The target, an Ig-like domain-containing protein from Brevibacillus (possibly one domain of it): MLQTPLSFVNSPYDFSNSFTDPDGDPLTYSIAILDSSIGEVSINSITGVATFKPLKVGETTVTITANDGISGKASYSFTFKVFE

The starting design, a minibinder of 69 residues: MNDEDYLVELGKKYTSLSEDKLRELAKKAIAEVAKSKGKYEDDEEYIDYLAFTFFNFIGDEEEKRERAQ

A model of the two together, with the target as the first chain:
């Protein structure tokens, strides 16, 4: 689970440590948030470094996709919690 | 103040975990963020990495304690 106080402005997280390509191919990343009223999220597609901006107290689902550039994609979902 | 002390004091503002536990989790966060060396541009971004990682570990610890009760 990922979480941050509402008072934080931007919280970076490195998703590249969470994925391995068994063939060693470079991965590219994308990210989505189910309820964008809870927070904004972006990711550098090359480095896998995401930024989470909390907007409202609550919980939602964030989905990250790693793509090996061929047809291999892996998607993982995480809870993102904002608290006071 | 060093990074570990900073995180412990930050954690005290948001959780009732003991100082000893907060220090343990702060050390864990510092070690975890070290895996991303070279992916932050300056000390401010590094501190933001530390803080977020630290709060993630706090959440894991609190969930673990709730399950044990």
């Amino acid at each position: 689970m990922l979480q941050t106080p509402l008072s934080f402005v931007n919280s970076p997280y490195d998703f590249s440590n969470s994925f391995t390509d068994p063939d060693g191919d470079p991965l590219t990343y994308s990210i989505a948030i189910l309820d964008s009223s809870i927070g904004e999220v972006s990711i550098n597609s090359i480095t896998g470094v995401a930024t989470f901006k909390p907007l409202k107290v609550g919980e939602t689902t964030v989905t990250i996709t790693a793509n090996d550039g061929i047809s291999g994609k892996a998607s993982y979902s995480f809870t993102f919690k904002v608290f006071e | 103040m060093n990074d570990e002390d900073y995180l412990v004091e930050l954690g005290k503002k948001y959780t009732s975990l003991s100082e000893d536990k907060l220090r343990e989790l702060a050390k864990k966060a510092i070690a975890e963020v070290a895996k991303s060396k070279g992916k932050y541009e300056d000390d401010e971004e590094y501190i933001d990495y530390l803080a977020f990682t630290f709060f993630n570990f706090i959440g894991d610890e609190e969930e673990k304690r709730e399950r044990a009760q």

The target site comprised strand residues Leu2 to Pro5, Ser11 to Asp14, Val49, Phe52, Phe80 and Phe83, loop residues such as Met1, Ser7 and Phe8, and helical Ser16 and Asn17. The binder met it mainly with helix 3, flanked by Tyr14 from helix 1, Ser36 from helix 2 and Lys39 from a loop.

None of these binders was made or assayed, so all structures and binding effects are predictions. Each step introduced replacements into the baseline, the best binder so far.

## Step 1: Tyr40Leu and Thr53Arg

Neither the binder's loop residue Tyr40 nor Thr53 in helix 3 touched the target steadily. Replacing both was predicted to leave binding about the same, so the baseline stood. Leu40 reached target Val49, Arg53 reached target Tyr13, and binder Glu45 settled against target Pro12. Packing lost by binder Tyr14 and Lys39 may have offset these gains.

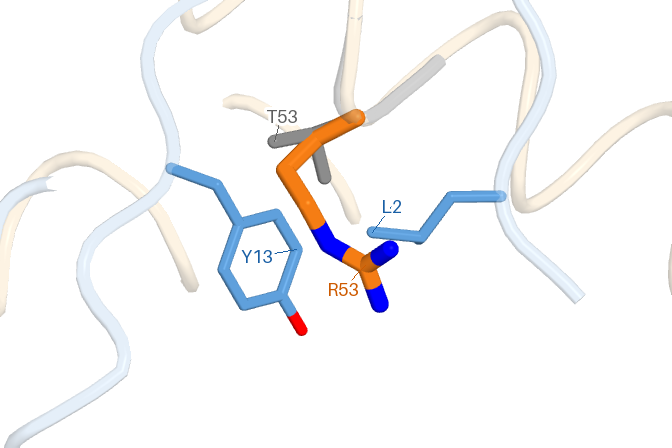
Thr53Arg near target Leu2 and Tyr13, with the old side chain gray, the new one orange and target residues blue. The close-ups each come from a single predicted structure, whose polar contacts are dashed; a bond that most other predictions lack is treated as absent in the text.

## Step 2: Thr53Arg

Thr53, without a steady partner, was now replaced alone. Predicted binding was essentially unchanged, and threonine stayed. The longer arginine again lay against target Tyr13, a contact that apparently added little by itself.

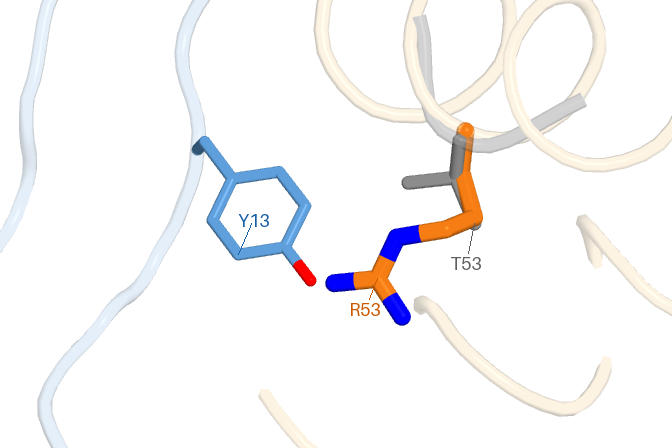
Thr53Arg beside target Tyr13.

## Step 3: Asp48Ser

Binder Asp48, in helix 3, rested on target Pro12. Serine was predicted to make little difference and was not adopted. It kept that contact, suggesting that the negative charge was dispensable beside the nonpolar ring.

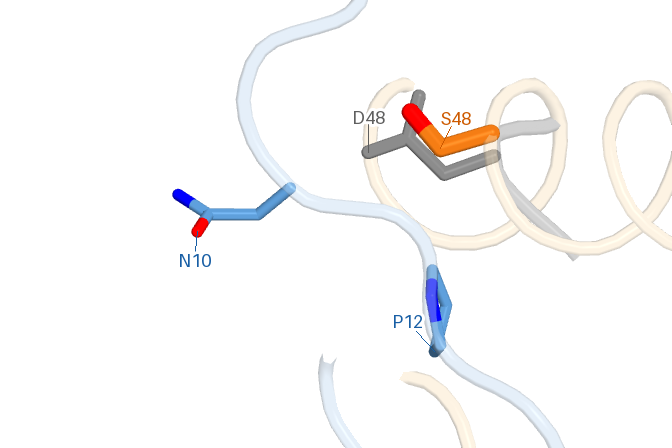
Asp48Ser near target Asn10 and Pro12.

## Step 4: Ala51Pro and Glu63Asp

In binder helix 3, Ala51 touched target Phe8 and Glu63 touched target Met1. The pair was predicted to impair binding severely and was discarded. No reliable bound structure emerged. Proline lacks the amide hydrogen needed within a helix and may have distorted this one, though its effect was not isolated.

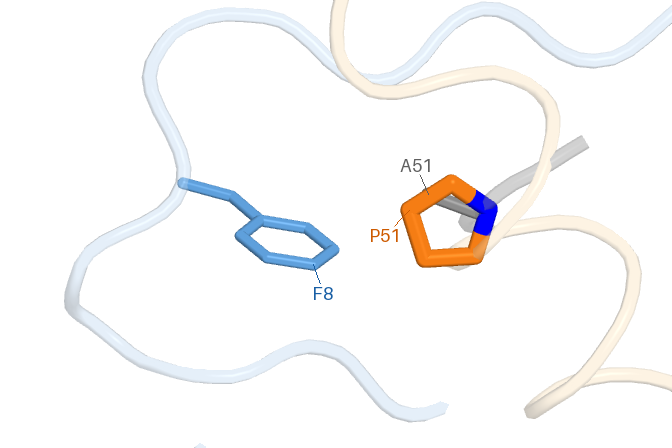
Ala51Pro beside target Phe8.

## Step 5: Leu10Phe and Glu45Ala

Binder Leu10, in helix 1, grazed target Phe8, while Glu45, in helix 3, grazed target Pro12. These replacements were predicted to impair binding and were dropped. The variant's placement was uncertain, so crowding by the larger Phe10 is only a possibility.

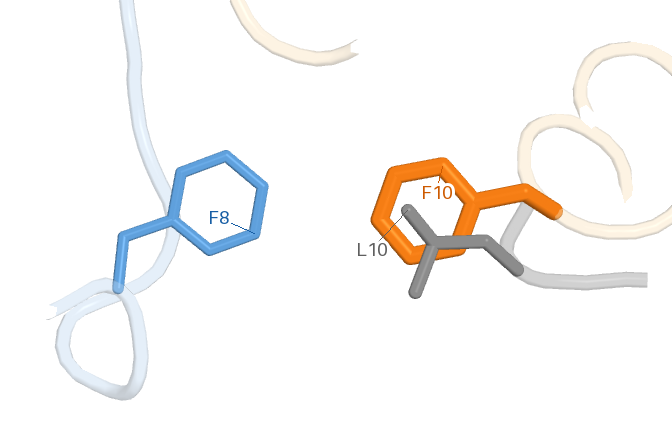
Leu10Phe beside target Phe8.

## Step 6: Met1Pro

The binder's own Met1 had no lasting target contact. With proline there, predicted binding hardly moved, and the baseline was retained. Proline found no partner either, as might be expected at a free chain end.

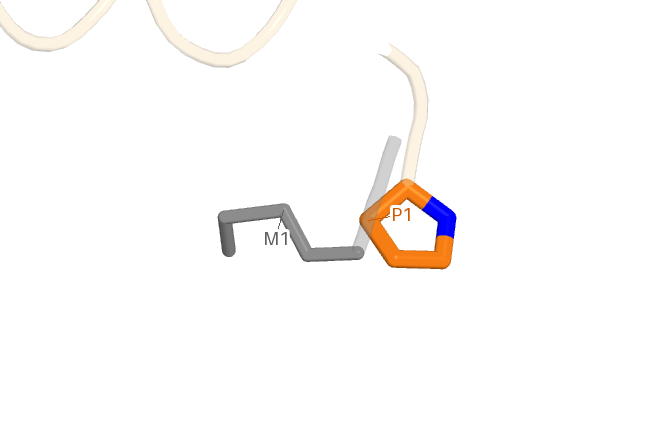
Met1Pro, with no target residue close enough to be drawn.

## Step 7: Tyr49Trp

Binder Tyr49, in helix 3, lay against target Pro12 and Tyr13. Tryptophan was predicted to impair binding, so tyrosine remained. The complex could not be modelled with confidence; perhaps the fused rings were too bulky for this space.

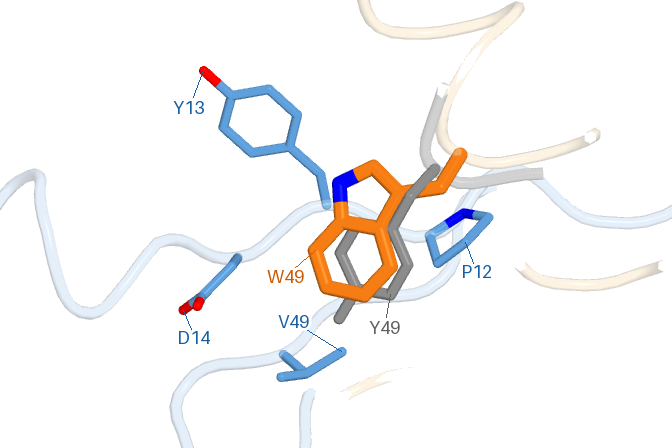
Tyr49Trp among target Pro12, Tyr13, Asp14 and Val49.

## Step 8: Glu45Asp and Glu63Trp

Of these helix 3 glutamates, Glu45 brushed target Pro12 and Glu63 contacted target Met1. The variant was predicted to impair binding and was set aside. Without a dependable bound structure, the shortened acid and the added ring could not be judged separately.

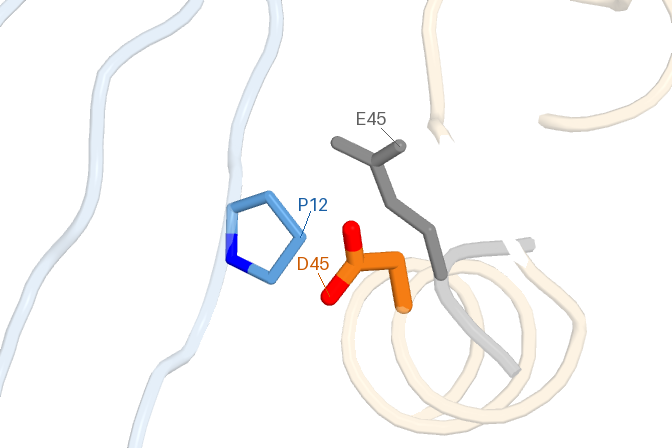
Glu45Asp beside target Pro12.

## Step 9: Tyr14Phe and Ala51Tyr

Binder Tyr14 touched target Pro5, Phe83 and Glu84 and hydrogen-bonded to target Ser7; binder Ala51 met target Phe8. Together the replacements were predicted to impair binding greatly, and neither was kept. The binding geometry was unresolved. Phenylalanine lacks the hydroxyl for the Ser7 bond, and tyrosine needs much more room than alanine, so either could have contributed.

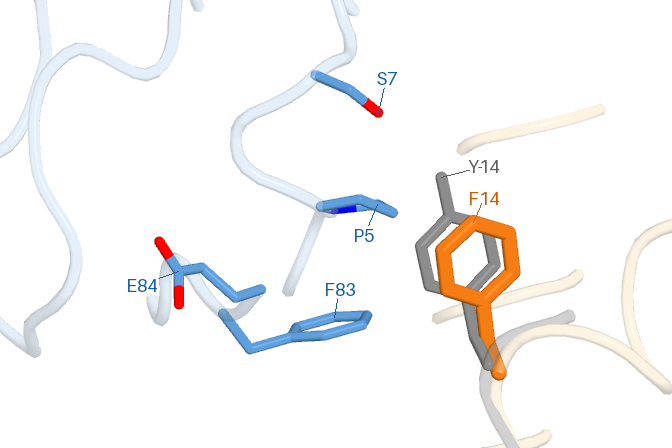
Tyr14Phe, laid onto the earlier design's pose, with target Pro5, Ser7, Phe83 and Glu84.

## Step 10: Ser16Asn, Asp48Ser, Tyr49Ser and Thr53Arg

Binder Ser16, in a loop, and Thr53 had no steady partners. Asp48 touched target Pro12, and Tyr49 touched target Pro12 and Tyr13. This combination was predicted to improve binding, and all four replacements entered the baseline.

Asn16 made no stable contact, while both serines touched Pro12. Arg53 lay on target Tyr13 and hydrogen-bonded to the backbone of target Asp14. Binder Tyr40 gained a bond to that backbone too and, like Glu45, packed against Pro12. Shrinking residue 49 may have made room for these neighbours, which would fit the result with tryptophan. Asp48Ser and Thr53Arg had each been neutral alone, but no single replacement can be credited.

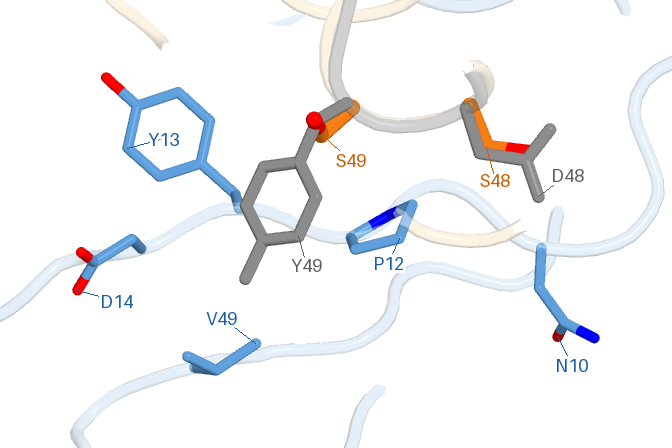
Tyr49Ser and Asp48Ser near target Asn10, Pro12, Tyr13, Asp14 and Val49.

## Step 11: Ser36Gln and Arg53Met

Binder Ser36, in helix 2, hydrogen-bonded to target Asp14, while Arg53 bonded to that residue's backbone and rested on target Tyr13. Replacing them was predicted to impair binding, leaving the baseline unchanged. Gln36 still touched Asp14 and Met53 still touched Tyr13, but both hydrogen bonds disappeared, as did that of binder Tyr40. Packing alone probably could not substitute for this polar network.

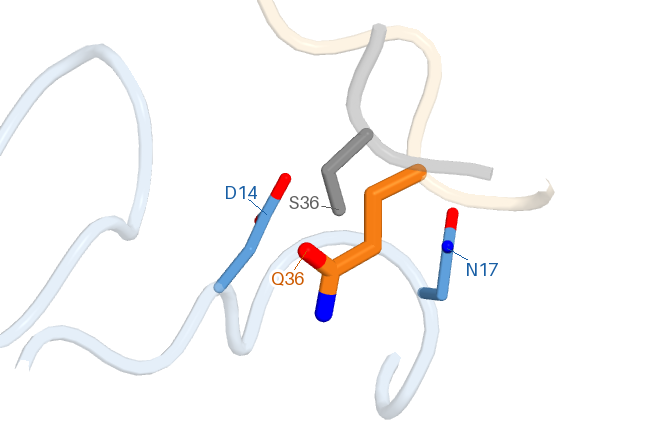
Ser36Gln near target Asp14 and Asn17.

## Step 12: Phe52Trp

Binder Phe52, in helix 3, nestled among target Leu2, Gln3, Thr4, Ser11, Tyr13, Phe52 and Phe80. Tryptophan was predicted to impair binding sharply and was rejected. No trustworthy complex was obtained, plausibly because the larger side chain overfilled a snug pocket.

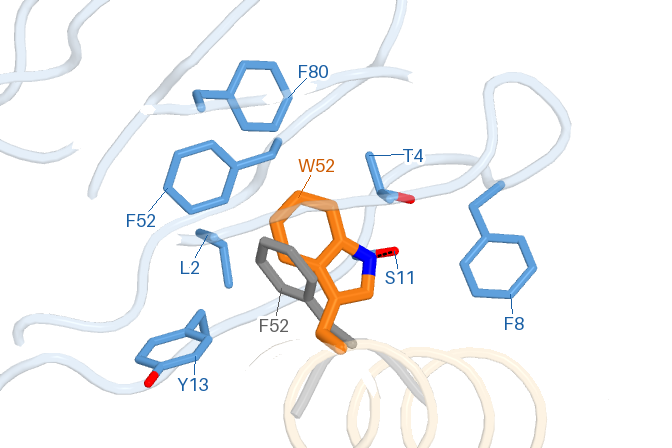
Phe52Trp among target Leu2, Thr4, Phe8, Ser11, Tyr13, Phe52 and Phe80.

## Step 13: Tyr40Glu and Asn56Ser

Binder Tyr40 now contacted target Pro12 and Val49 and bonded to the backbone of target Asp14. Asn56, in helix 3, touched target Leu2 and bonded to the backbone of target Gln3. The pair was predicted to impair binding heavily and was not retained. The variant could not be placed reliably. Glutamate might have been repelled by Asp14, and serine might have been too short to reach Gln3.

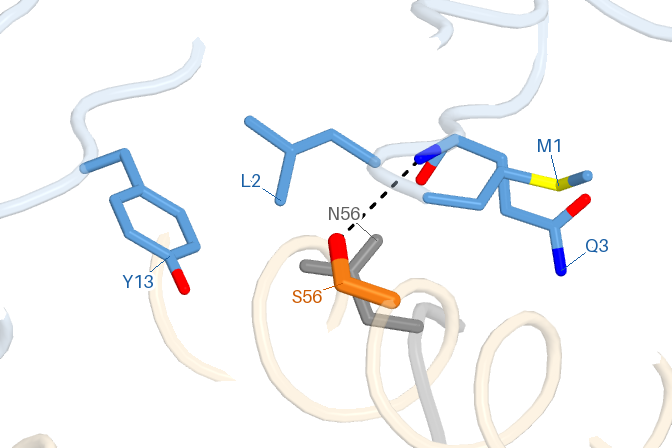
Asn56Ser near target Met1, Leu2, Gln3 and Tyr13.

## Step 14: Phe55Met

Binder Phe55, in helix 3, lay against target Pro5, Phe8 and Phe83, with a backbone hydrogen bond to target Gln3. Methionine was predicted to improve binding greatly and joined the baseline. It kept the bond and the contacts with Pro5 and Phe8, though not Phe83. Binder Leu10 now packed against Phe8, and Arg53 gained a hydrogen bond to target Tyr13. A flexible hydrophobic chain may have let the helix seat more closely than a rigid ring did.

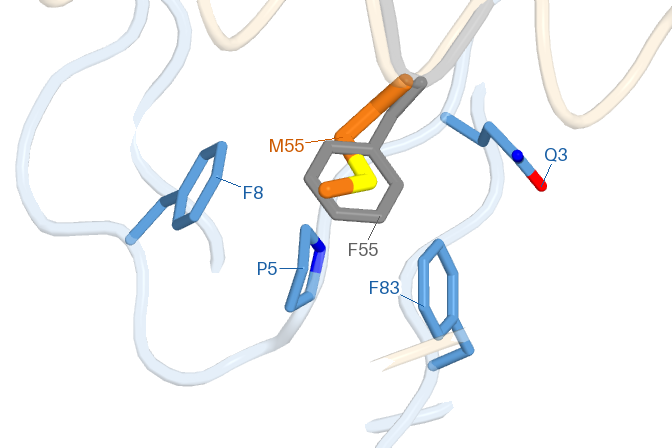
Phe55Met among target Gln3, Pro5, Phe8 and Phe83.

## Step 15: Ser48Ala, Ala51Tyr, Arg53Met and Gly59Pro

Along binder helix 3, Ser48 touched target Pro12, Ala51 touched target Phe8, and Gly59 skimmed target Gln3. Arg53 lay on target Tyr13, bonding to it and to the backbone of target Asp14. This set was predicted to impair binding severely and was discarded.

The new residues kept the same packing partners, and binder Ile58 gained a backbone bond to Gln3. However, Met53 made no hydrogen bonds, and binder Tyr40 stopped packing against target Pro12 and Val49. Lost bonds, bulk at 51 and a helical proline were all plausible causes.

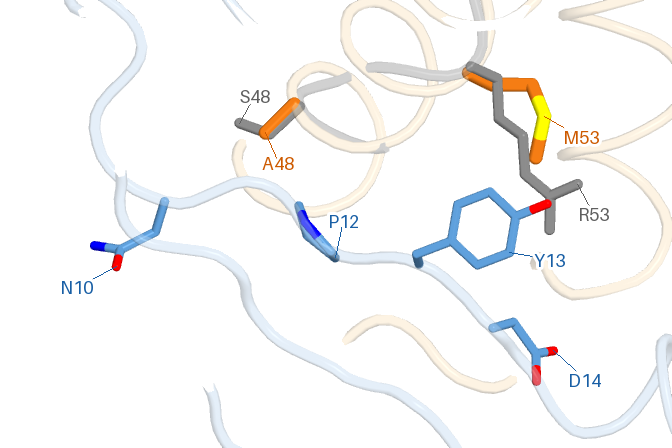
Arg53Met and Ser48Ala near target Asn10, Pro12, Tyr13 and Asp14.

## Step 16: Phe52Leu

Binder Phe52 still occupied the pocket that included target Gln3, Phe52 and Phe80. Leucine was predicted to impair binding greatly, so phenylalanine stayed. Leu52 touched target Leu2, Thr4, Ser11 and Tyr13 but missed Gln3 and the two phenylalanines. Binder Tyr40 and Ser48 also lost packing, although Lys39 gained a bond to the backbone of target Thr47. Taken with the tryptophan result, this suggested a pocket closely matched to phenylalanine.

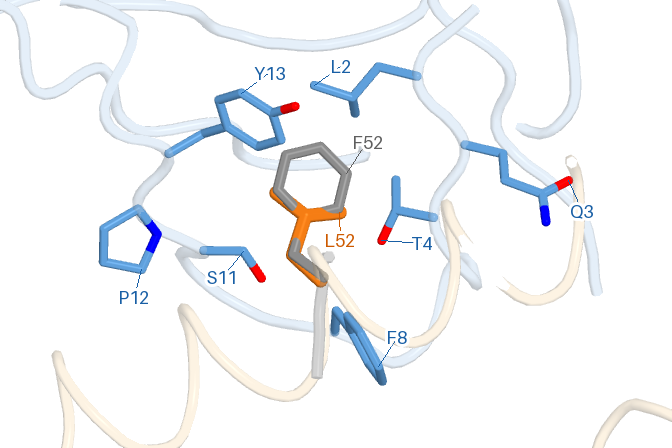
Phe52Leu among target Leu2, Gln3, Thr4, Phe8, Ser11, Pro12 and Tyr13.

## Step 17: Lys28Arg and Glu45Ala

Binder Lys28, in helix 2, had no steady partner, and Glu45 rested on target Pro12. The replacements were predicted to have no appreciable effect on binding and were not kept. Arg28 found no partner and Ala45 only brushed Pro12, suggesting that the glutamate's contact mattered little.

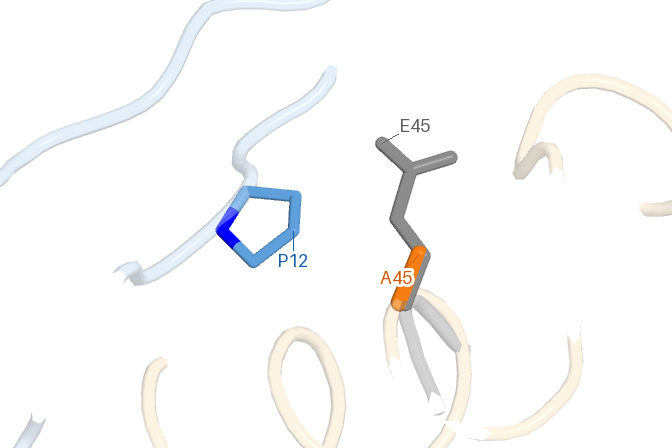
Glu45Ala beside target Pro12.

## Step 18: Asp60Glu

Binder Asp60, in helix 3, made glancing contact with target Met1. Predicted binding stayed about level with glutamate, and the baseline stood. Glu60 preserved the charge but had no steady contact, consistent with a peripheral position.

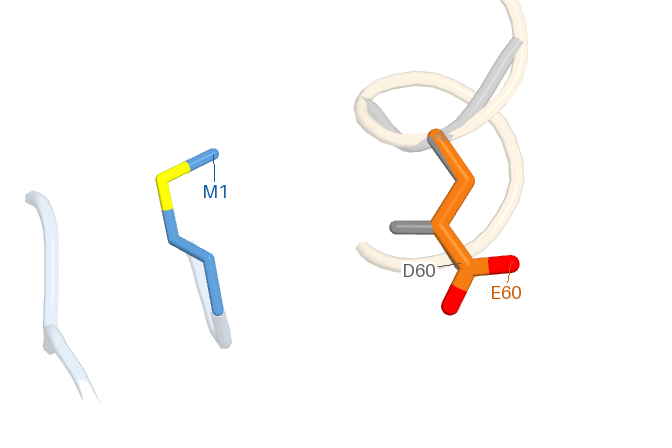
Asp60Glu near target Met1.

## Step 19: Asp3Tyr and Glu45Ala

Binder Asp3, in helix 1, had no lasting target contact, while Glu45 still lay on target Pro12. The pair was predicted to improve binding, and both replacements were adopted. Tyr3 found no partner, Ala45 only grazed Pro12, and binder Arg53 lost its hydrogen bonds to target Tyr13 and Asp14. The contacts did not explain the gain. Glu45Ala had been neutral alongside Lys28Arg, hinting at a role for Tyr3, which was never tried alone.

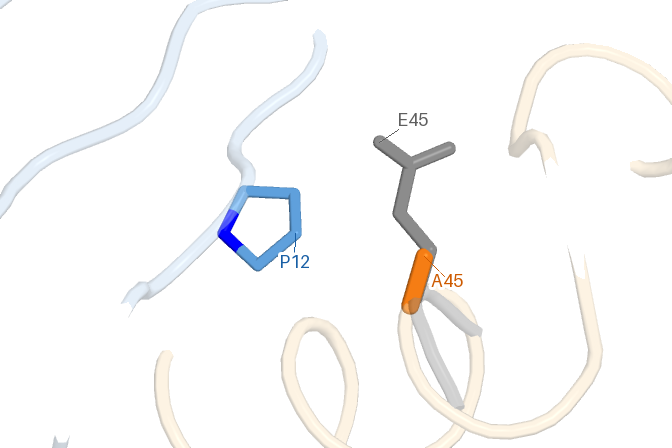
Glu45Ala shown with target Pro12.

## The resulting design

The best design came from step 19 and carried Asp3Tyr, Ser16Asn, Glu45Ala, Asp48Ser, Tyr49Ser, Thr53Arg and Phe55Met. It was predicted to bind far better than the start, with a confidently modelled interface.

Its sequence: MNYEDYLVELGKKYTNLSEDKLRELAKKAIAEVAKSKGKYEDDEAYISSLAFRFMNFIGDEEEKRERAQ

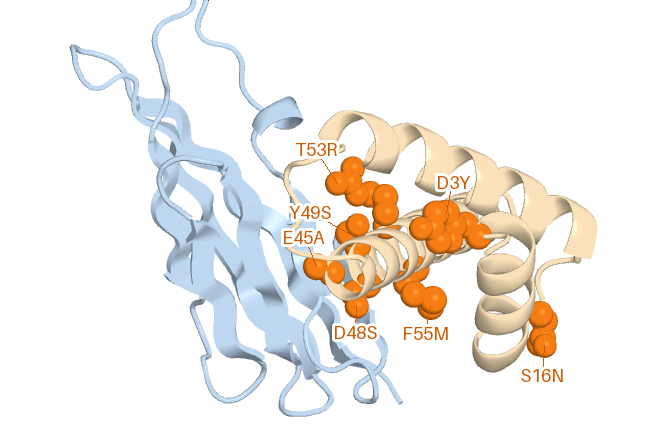
The whole final complex, with the target pale blue, the binder pale orange and side chains that differ from the start as orange spheres.

## What the target wants

The predictions favored a hydrophobic centre on binder helix 3: phenylalanine at 52, in the pocket lined by target Leu2, Tyr13, Phe52 and Phe80, and flexible methionine at 55, which in the final model touched target Pro5, Phe8 and Phe83. Binder Leu10 and the small Ala51 also met Phe8.

Around this centre, the favored design kept polar partners: binder Tyr14 for target Ser7, Asn56 for the target Gln3 backbone, and Ser36, Lys39 and Tyr40 for target Asp14, with Lys39 supplying a salt bridge. Serines at binder 48 and 49, beside target Pro12, and Arg53, on target Tyr13, were favored as part of a combination, although the arginine's hydrogen bonds did not persist.

The predictions argued most directly against tryptophan or leucine at binder 52 and tryptophan at 49. Proline within helix 3, tyrosine at 51, methionine at 53 and glutamate at 40 were also disfavored, but only in company with other replacements.